The starting design was a nanobody directed at an immunoglobulin subtype domain-containing protein from Salmonidae.

Target: MEAVFGLVLVMLTGVSHATDMVTTCNATHNSSRCSVVLNGTLNLQLMTNASGCELLFKKNLIDGPTLIFSLKRNQVTFRGTSEKRSKFFINNGTLRLTNVERTDSGQYLAEIYDSNGLLLGTRRVQLDIEGK

Starting nanobody: QVQLQESGGGLVQAGGSLRLTCALSERISDIDRLGWFRQPPGKEREFVASLQIILDRTHYTDSVKGRFTISRDNAENTLYLQMNSLKTEDTAVYYCAARGLFSSGDLYGFDYWGQGTQVTVSS

Predicted complex (target, then binder):
């Protein structure tokens, strides 16, 4: 009775932890590596405040690079298949990606510009997806 | 492969105008920045102007600000450089260039180059 009950509880707790996992990654440096659990949520901070900035966030793919989102005039525009799972919070420069999938793994590049178009910096992010 | 071909160069008197054209291949969807460079006689190639396609932002070297305008026609896959109030110092071979979407973060690094077109400004 106790062993069977304990096994069931562990299974339910494990499934619940995987789907509730939120990972916050500080990617405000030039290069970062982040790990996030499959089906979890990633909060990827690219800068402390993106207000008034312009931003390009891109992903390197085997068959060619793609634009994930852009920021211009405080307007965020998403491109690509992850749009429905993505939100960018301008005031803390953070991309939230929910229900992370295996295909979200890879290399990303952020290019950050001031309001005059001068490059302020870049962020390279390697995203790894953990779990089965 | 992106291919670029310049045209519109020639001989023009100082104070005159000239419009350079750069035809791009059908594969421009991988490109996020376009630019113009020039090589004056006996000098190294130097930056003139660039256009960030996604942000619609232009940059100019100081010596051409207010005189040159970079633009493009999305429907025709064509980049332009309108050059007004030309000076003898603008004499050079002009090159168009393109930067790939996932370049390694060097804002001024360009991956694809045209063959060049001669512009000669006489007094």
């Amino acid at each position: 009775m106790e062993a069977v009950f304990g096994l069931v509880l562990v299974m339910l707790t494990g499934v619940s932890h995987a789907t509730d996992m939120v990972t916050t990654c500080n990617a405000t440096h030039n290069s970062s590596r982040c790990s996030v659990v499959l089906n979890g949520t990633l909060n990827l901070q690219l800068m402390t405040n993106a207000s008034g900035c312009e931003l390009l966030f891109k992903k390197n793919l085997i068959d060619g690079p793609t634009l994930i989102f852009s920021l211009k005039r405080n307007q965020v525009t998403f491109r690509g298949t992850s749009e429905k799972r993505s939100k960018f919070f301008i005031n803390n420069g953070t991309l939230r990606l929910t229900n992370v999938e295996r295909t979200d793994s890879g290399q990303y590049l952020a290019e950050i510009y001031d309001s005059n178009g001068l490059l302020l910096g870049t962020r390279r992010v390697q995203l790894d997806i953990e779990g089965k | 492969q992106v291919q670029l071909q310049e045209s519109g160069g020639g001989l023009v008197q100082a104070g005159g105008s000239l419009r350079l054209t750069c035809a791009l291949s059908e594969r421009i969807s991988d490109i996020d920045r376009l630019g113009w460079f020039r090589q004056p006689p006996g000098k190294e190639r130097e930056f003139v102007a660039s256009l960030q396609i996604i942000l619609d932002r232009t940059h100019y070297t100081d010596s051409v600000k207010g005189r040159f305008t970079i633009s493009r026609d999305n429907a025709e896959n064509t980049l332009y450089l309108q050059m007004n109030s030309l000076k003898t110092e603008d004499t050079a071979v002009y090159y168009c260039a393109a930067r790939g979407l996932f370049s390694s973060g060097d804002l001024y690094g360009f991956d694809y180059w045209g063959q060049g077109t001669q512009v000669t400004v006489s007094s």

Residues are numbered sequentially along each chain, without an antibody scheme. All structures and binding outcomes below were predicted computationally rather than measured.

The nanobody lay across the target's strands. In CDR1, Asp32 formed a salt bridge with target Lys58. In CDR2, Ile54 and Leu55 rested on target Leu56, and Arg57 paired with target Glu54. In CDR3, Arg99 paired with target Glu111, while Leu101 and Phe102 packed around target Lys58 and Pro65. This design served as the first reference, and all mutations were in the nanobody.

## Variant 1

Phe102Trp/Gly105Pro/Asp106Glu was far superior by the score and became the reference. In CDR3, Trp102 covered the same target residues as phenylalanine, including Lys59, Tyr108 and Leu109. Pro105 packed against target Glu111 and Thr122, whereas glycine had only grazed the surface. Glu106 made no lasting contact, and Leu107 left target Leu119. A larger ring and a stiffer loop may both have helped.

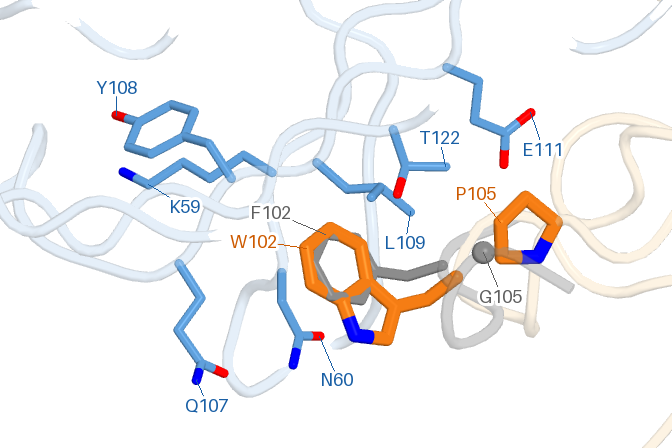
Phe102Trp and Gly105Pro near target Tyr108, Leu109, Glu111 and Thr122, with old side chains gray, new ones orange and target residues blue. These views use one predicted model apiece and draw its polar contacts as dashes; a bond that most other predictions lack is treated as absent in the text.

## Variant 2

Leu55Tyr/Arg99Gln/Leu101Ile scored as far inferior to the reference. No reliable pose emerged. Tyrosine may have been too bulky for leucine's place against target Glu54, Leu56 and Tyr113, but glutamine also removed the charge facing target Glu111, and isoleucine altered the shape beside target Pro65.

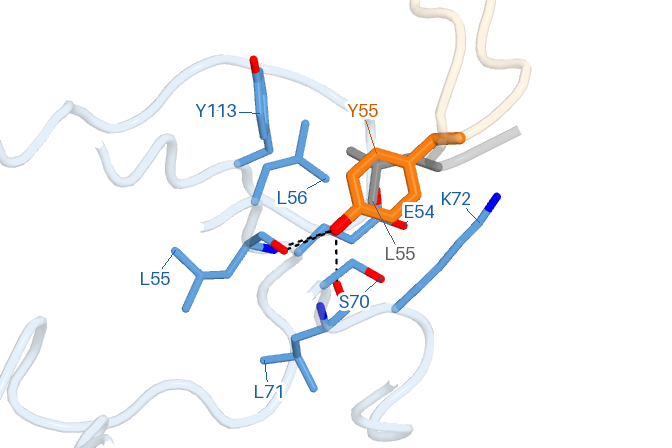
Leu55Tyr near target Glu54, Leu56 and Tyr113.

## Variant 3

With Arg99Lys/Leu101Met/Ser103Arg, the design was far inferior by the score. Met101 preserved leucine's contacts, but Lys99 only brushed target Glu111, losing the salt bridge. Arg103 gave up serine's faint contacts with target Leu109 and Glu111. Lysine's shorter reach or the added bulk at 103 could have contributed.

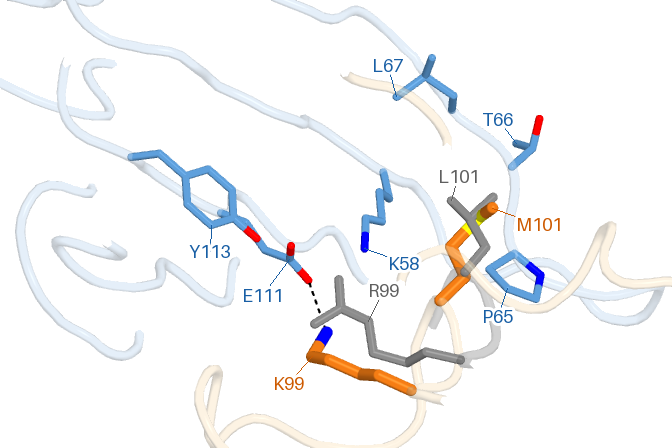
Leu101Met and Arg99Lys near target Lys58, Pro65 and Glu111.

## Variant 4

Asp30Asn/Asp56Glu/Ser103Gly proved superior by the score and was carried forward. In CDR2, Asp56 had scarcely reached target Lys72, whereas the longer Glu56 formed salt bridges with both Lys72 and Arg73, a plausible source of the gain. Asn30 and Gly103 touched the target only lightly. The backbone hydrogen bond to target Lys72 passed from nanobody Leu55 to Ile54, and His59 settled against target Gly117.

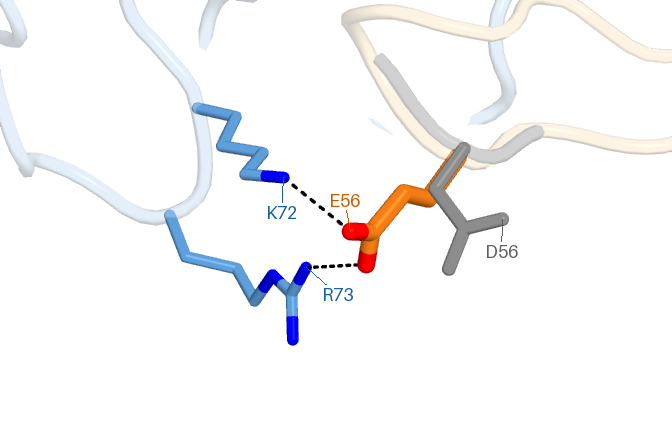
Asp56Glu beside target Lys72 and Arg73.

## Variant 5

Asn30Tyr/Arg99Leu/Leu107Asn was far inferior by the score. Tyr30 gained packing on target Pro65, but neither Leu99 nor Asn107 held a contact. The salt bridges from Arg99 to target Glu111 and from Asp32 to target Lys58 both disappeared. Nanobody Arg33 took over the pairing with Glu111, apparently without compensating.

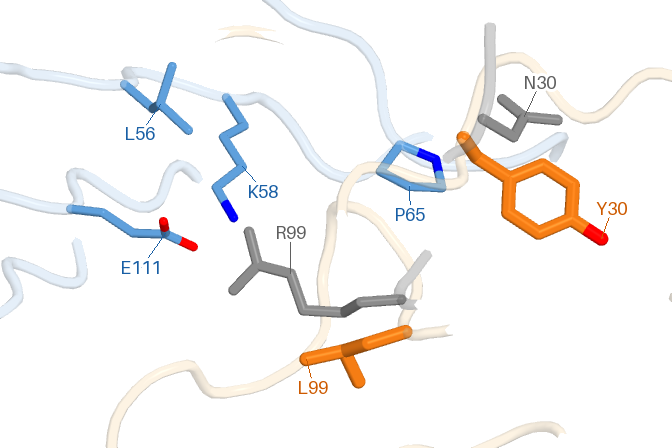
Arg99Leu and Asn30Tyr near target Lys58, Pro65 and Glu111.

## Variant 6

For Asp32Ala/Leu55Tyr/Trp102Ser, the score indicated a far inferior design. The nanobody could not be placed confidently. Alanine removed the acid facing target Lys58, serine removed the broad ring at 102, and tyrosine again enlarged position 55. Any of these could have unsettled the interface.

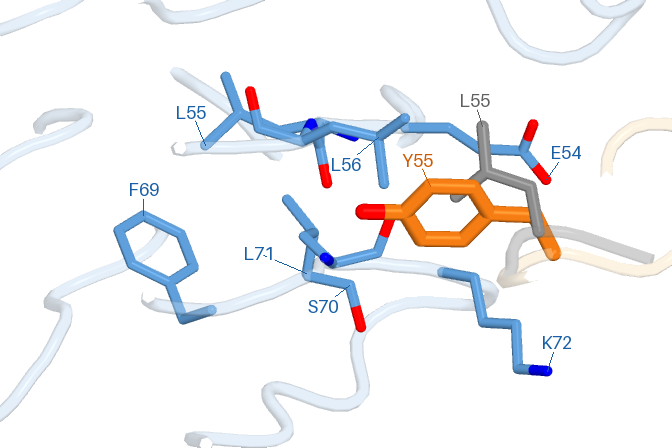
Leu55Tyr near target Glu54 and Leu56, with the variant overlaid on the earlier design's pose.

## Variant 7

Arg57Gln/Arg99Ile/Pro105Thr came out far inferior by the score. Gln57 still hydrogen-bonded to target Glu54 and the Ser115 backbone but, being neutral, could not form arginine's salt bridge. Ile99 and Thr105 lost their predecessors' contacts with target Glu111. The pose shifted, and Glu56 separated from target Lys72, so the cost was probably spread across several sites.

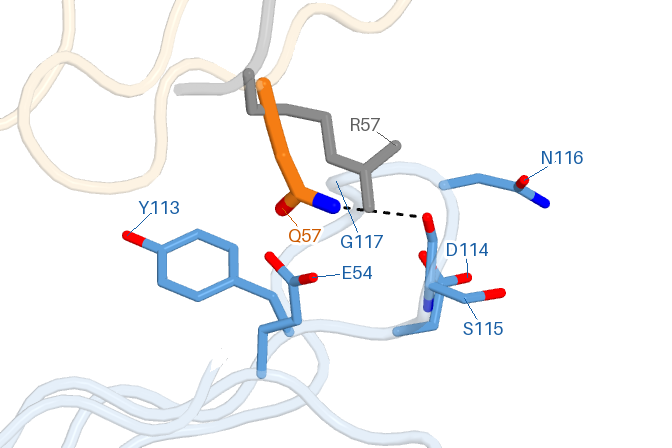
Arg57Gln near target Glu54, Ser115 and Gly117.

## Variant 8

Asp32Ser/Arg57Tyr/Trp102Phe was likewise far inferior by the score. Its pose was uncertain. Because phenylalanine had packed at 102 in the starting design, suspicion fell more on the removal of the charges facing target Lys58 and Glu54.

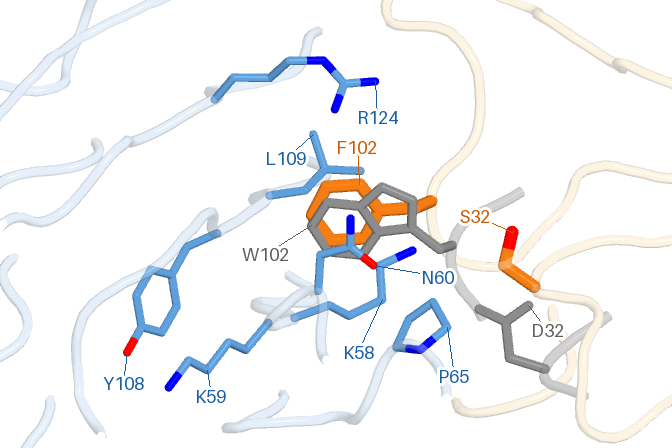
Trp102Phe and Asp32Ser near target Lys58, Pro65 and Leu109.

## Variant 9

The score placed His59Tyr/Trp102Asn/Ser104Arg as far inferior. No dependable pose was obtained. The small, polar asparagine probably could not cover tryptophan's patch around target Pro65 and Leu109. However, His59 had also hydrogen-bonded to the target Asn116 backbone, and arginine added charge where Ser104 had made no lasting contact.

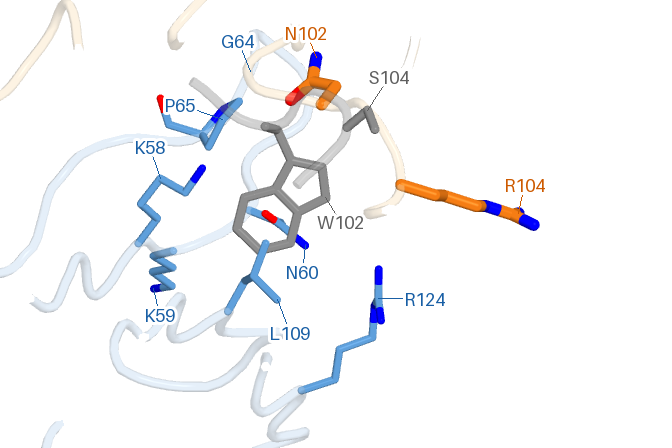
Trp102Asn and Ser104Arg near target Pro65, Leu109 and Arg124.

## Variant 10

Asn30Val/Arg99Lys/Ser104Phe was inferior by the score. Val30 grazed target Pro65 as asparagine had, and Phe104 gained packing against target Arg124. Lys99 again failed to pair with target Glu111, while His59 and Leu101 lost their packing on target Gly117 and Leu67, respectively. These losses may have outweighed the new aromatic contact.

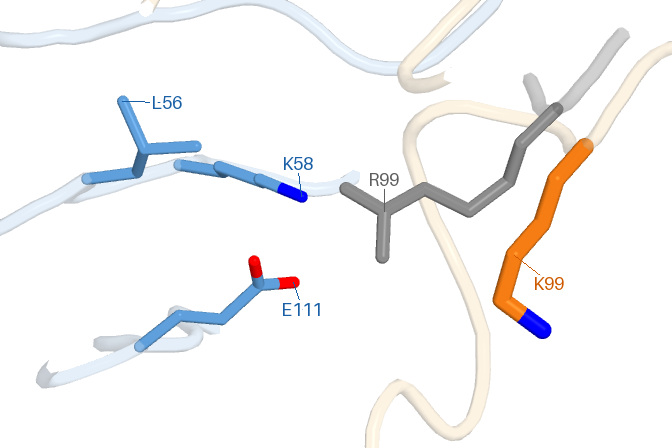
Arg99Lys near target Leu56, Lys58 and Glu111.

## Variant 11

Asp32Pro/Arg99Val/Leu101Phe/Leu107Phe yielded a far inferior design by the score. Its placement was unresolved. The mutations removed the charged partners of target Lys58 and Glu111 and introduced a rigid ring where Leu101 had fitted along target Pro65, Thr66 and Leu67. Leu107 had made only marginal contact.

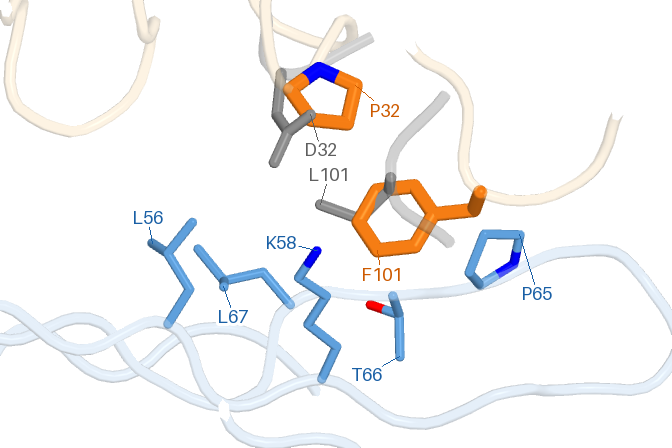
Leu101Phe and Asp32Pro near target Lys58, Pro65 and Leu67, with the variant overlaid on the earlier design's pose.

## Variant 12

Judged by the score, Glu56Trp/Leu101Val/Leu107Pro was far inferior. The prediction gave no trustworthy pose. Tryptophan lacked glutamate's charge for target Lys72 and Arg73, valine shortened the side chain packed against target Pro65, and proline may have distorted CDR3.

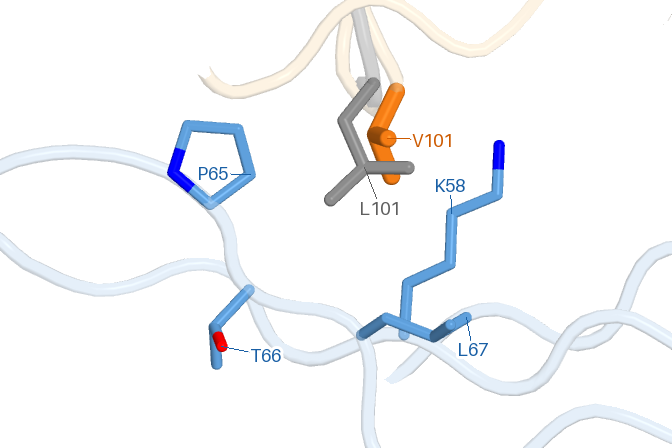
Leu101Val near target Pro65, Thr66 and Leu67, with the variant overlaid on the earlier design's pose.

## Variant 13

Trp102Ile/Ser104His/Pro105Tyr was far inferior by the score. No convincing pose was found. Although hydrophobic, isoleucine lacked a flat ring, and tyrosine replaced the compact proline against target Glu111 and Thr122. Shape may therefore have mattered as well as hydrophobicity.

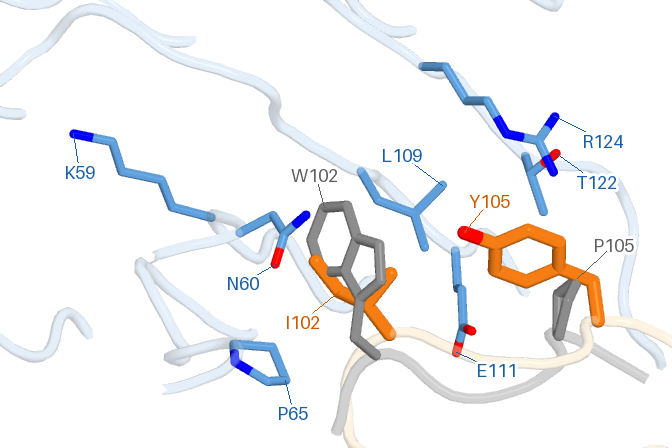
Trp102Ile and Pro105Tyr near target Leu109, Glu111 and Thr122.

## Variant 14

Ile31Leu/Arg57Lys/Tyr108His/Gly109Ala was superior by the score and became the reference. Lys57 kept arginine's salt bridge to target Glu54, hydrogen bond to the Ser115 backbone and packing on Gly117. The other three positions had no stable contact before or after, so the contacts did not explain the gain. Nanobody Arg99 lost its salt bridge to target Glu111, suggesting that this pairing was dispensable, and also escaped the like charge of target Lys58.

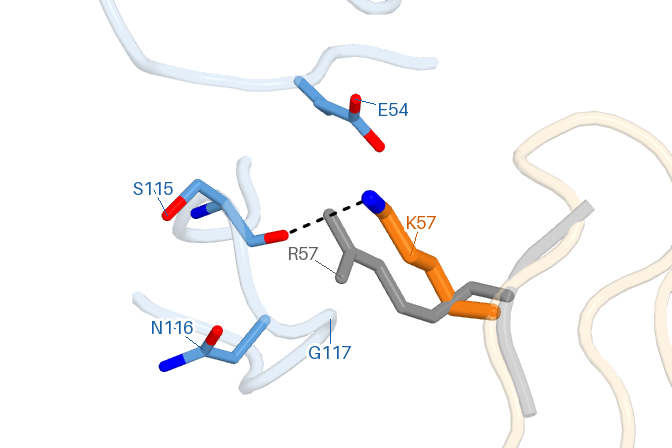
Arg57Lys near target Glu54, Ser115 and Gly117.

## Variant 15

Arg99Leu/Gly103Glu/Pro105Asn ranked as far inferior by the score. Asn105 only skimmed target Arg124, whereas proline had packed on Glu111, Leu119 and Thr122. Leu99 and Glu103 held no contact, and Leu101 left target Thr66. Since Arg99 was already barely engaged, the loss of proline's packing or of glycine's flexibility offered a likelier explanation.

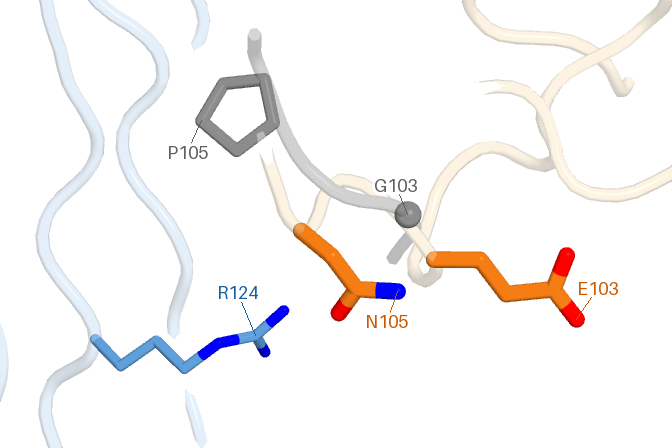
Pro105Asn and Gly103Glu near target Arg124, with the old nanobody overlaid on the new pose.

## Resulting design

Variant 14, which also carried the mutations of variants 1 and 4, was the best overall. It was far superior to the starting design by the score, and its interface was confidently predicted.

Final nanobody: QVQLQESGGGLVQAGGSLRLTCALSERISNLDRLGWFRQPPGKEREFVASLQIILEKTHYTDSVKGRFTISRDNAENTLYLQMNSLKTEDTAVYYCAARGLWGSPELHAFDYWGQGTQVTVSS

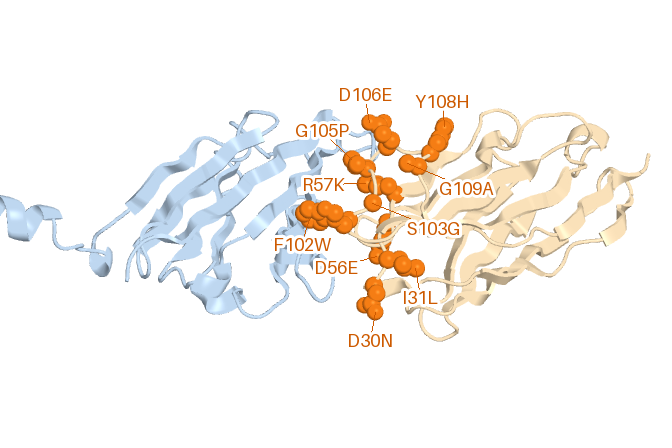
The final complex, with the target pale blue, the nanobody pale orange and side chains differing from the start as orange spheres.

Because no mutation was tested alone, the preferences at each position remained inferences. The predictions favored a broad aromatic at nanobody position 102, spanning target Lys58 to Asn60, Pro65 and Gln107 to Leu109. It was flanked by leucine at 101, packing on target Pro65 and Thr66, and proline at 105, against target Glu111, Leu119 and Thr122. Aliphatic residues at 54 and 55 covered target Leu56.

Around this packing, the predictions favored complementary charges: aspartate at 32 for target Lys58, glutamate at 56 for target Lys72, and lysine or arginine at 57 for target Glu54. Arginine at 99 appeared worth retaining even without its salt bridge, since every variant replacing it was inferior. The changes to avoid, on the same predictions, were neutralizing these charges, removing the ring at 102, replacing Leu101 or Pro105, and placing tyrosine at 55 or a long charged side chain at 103.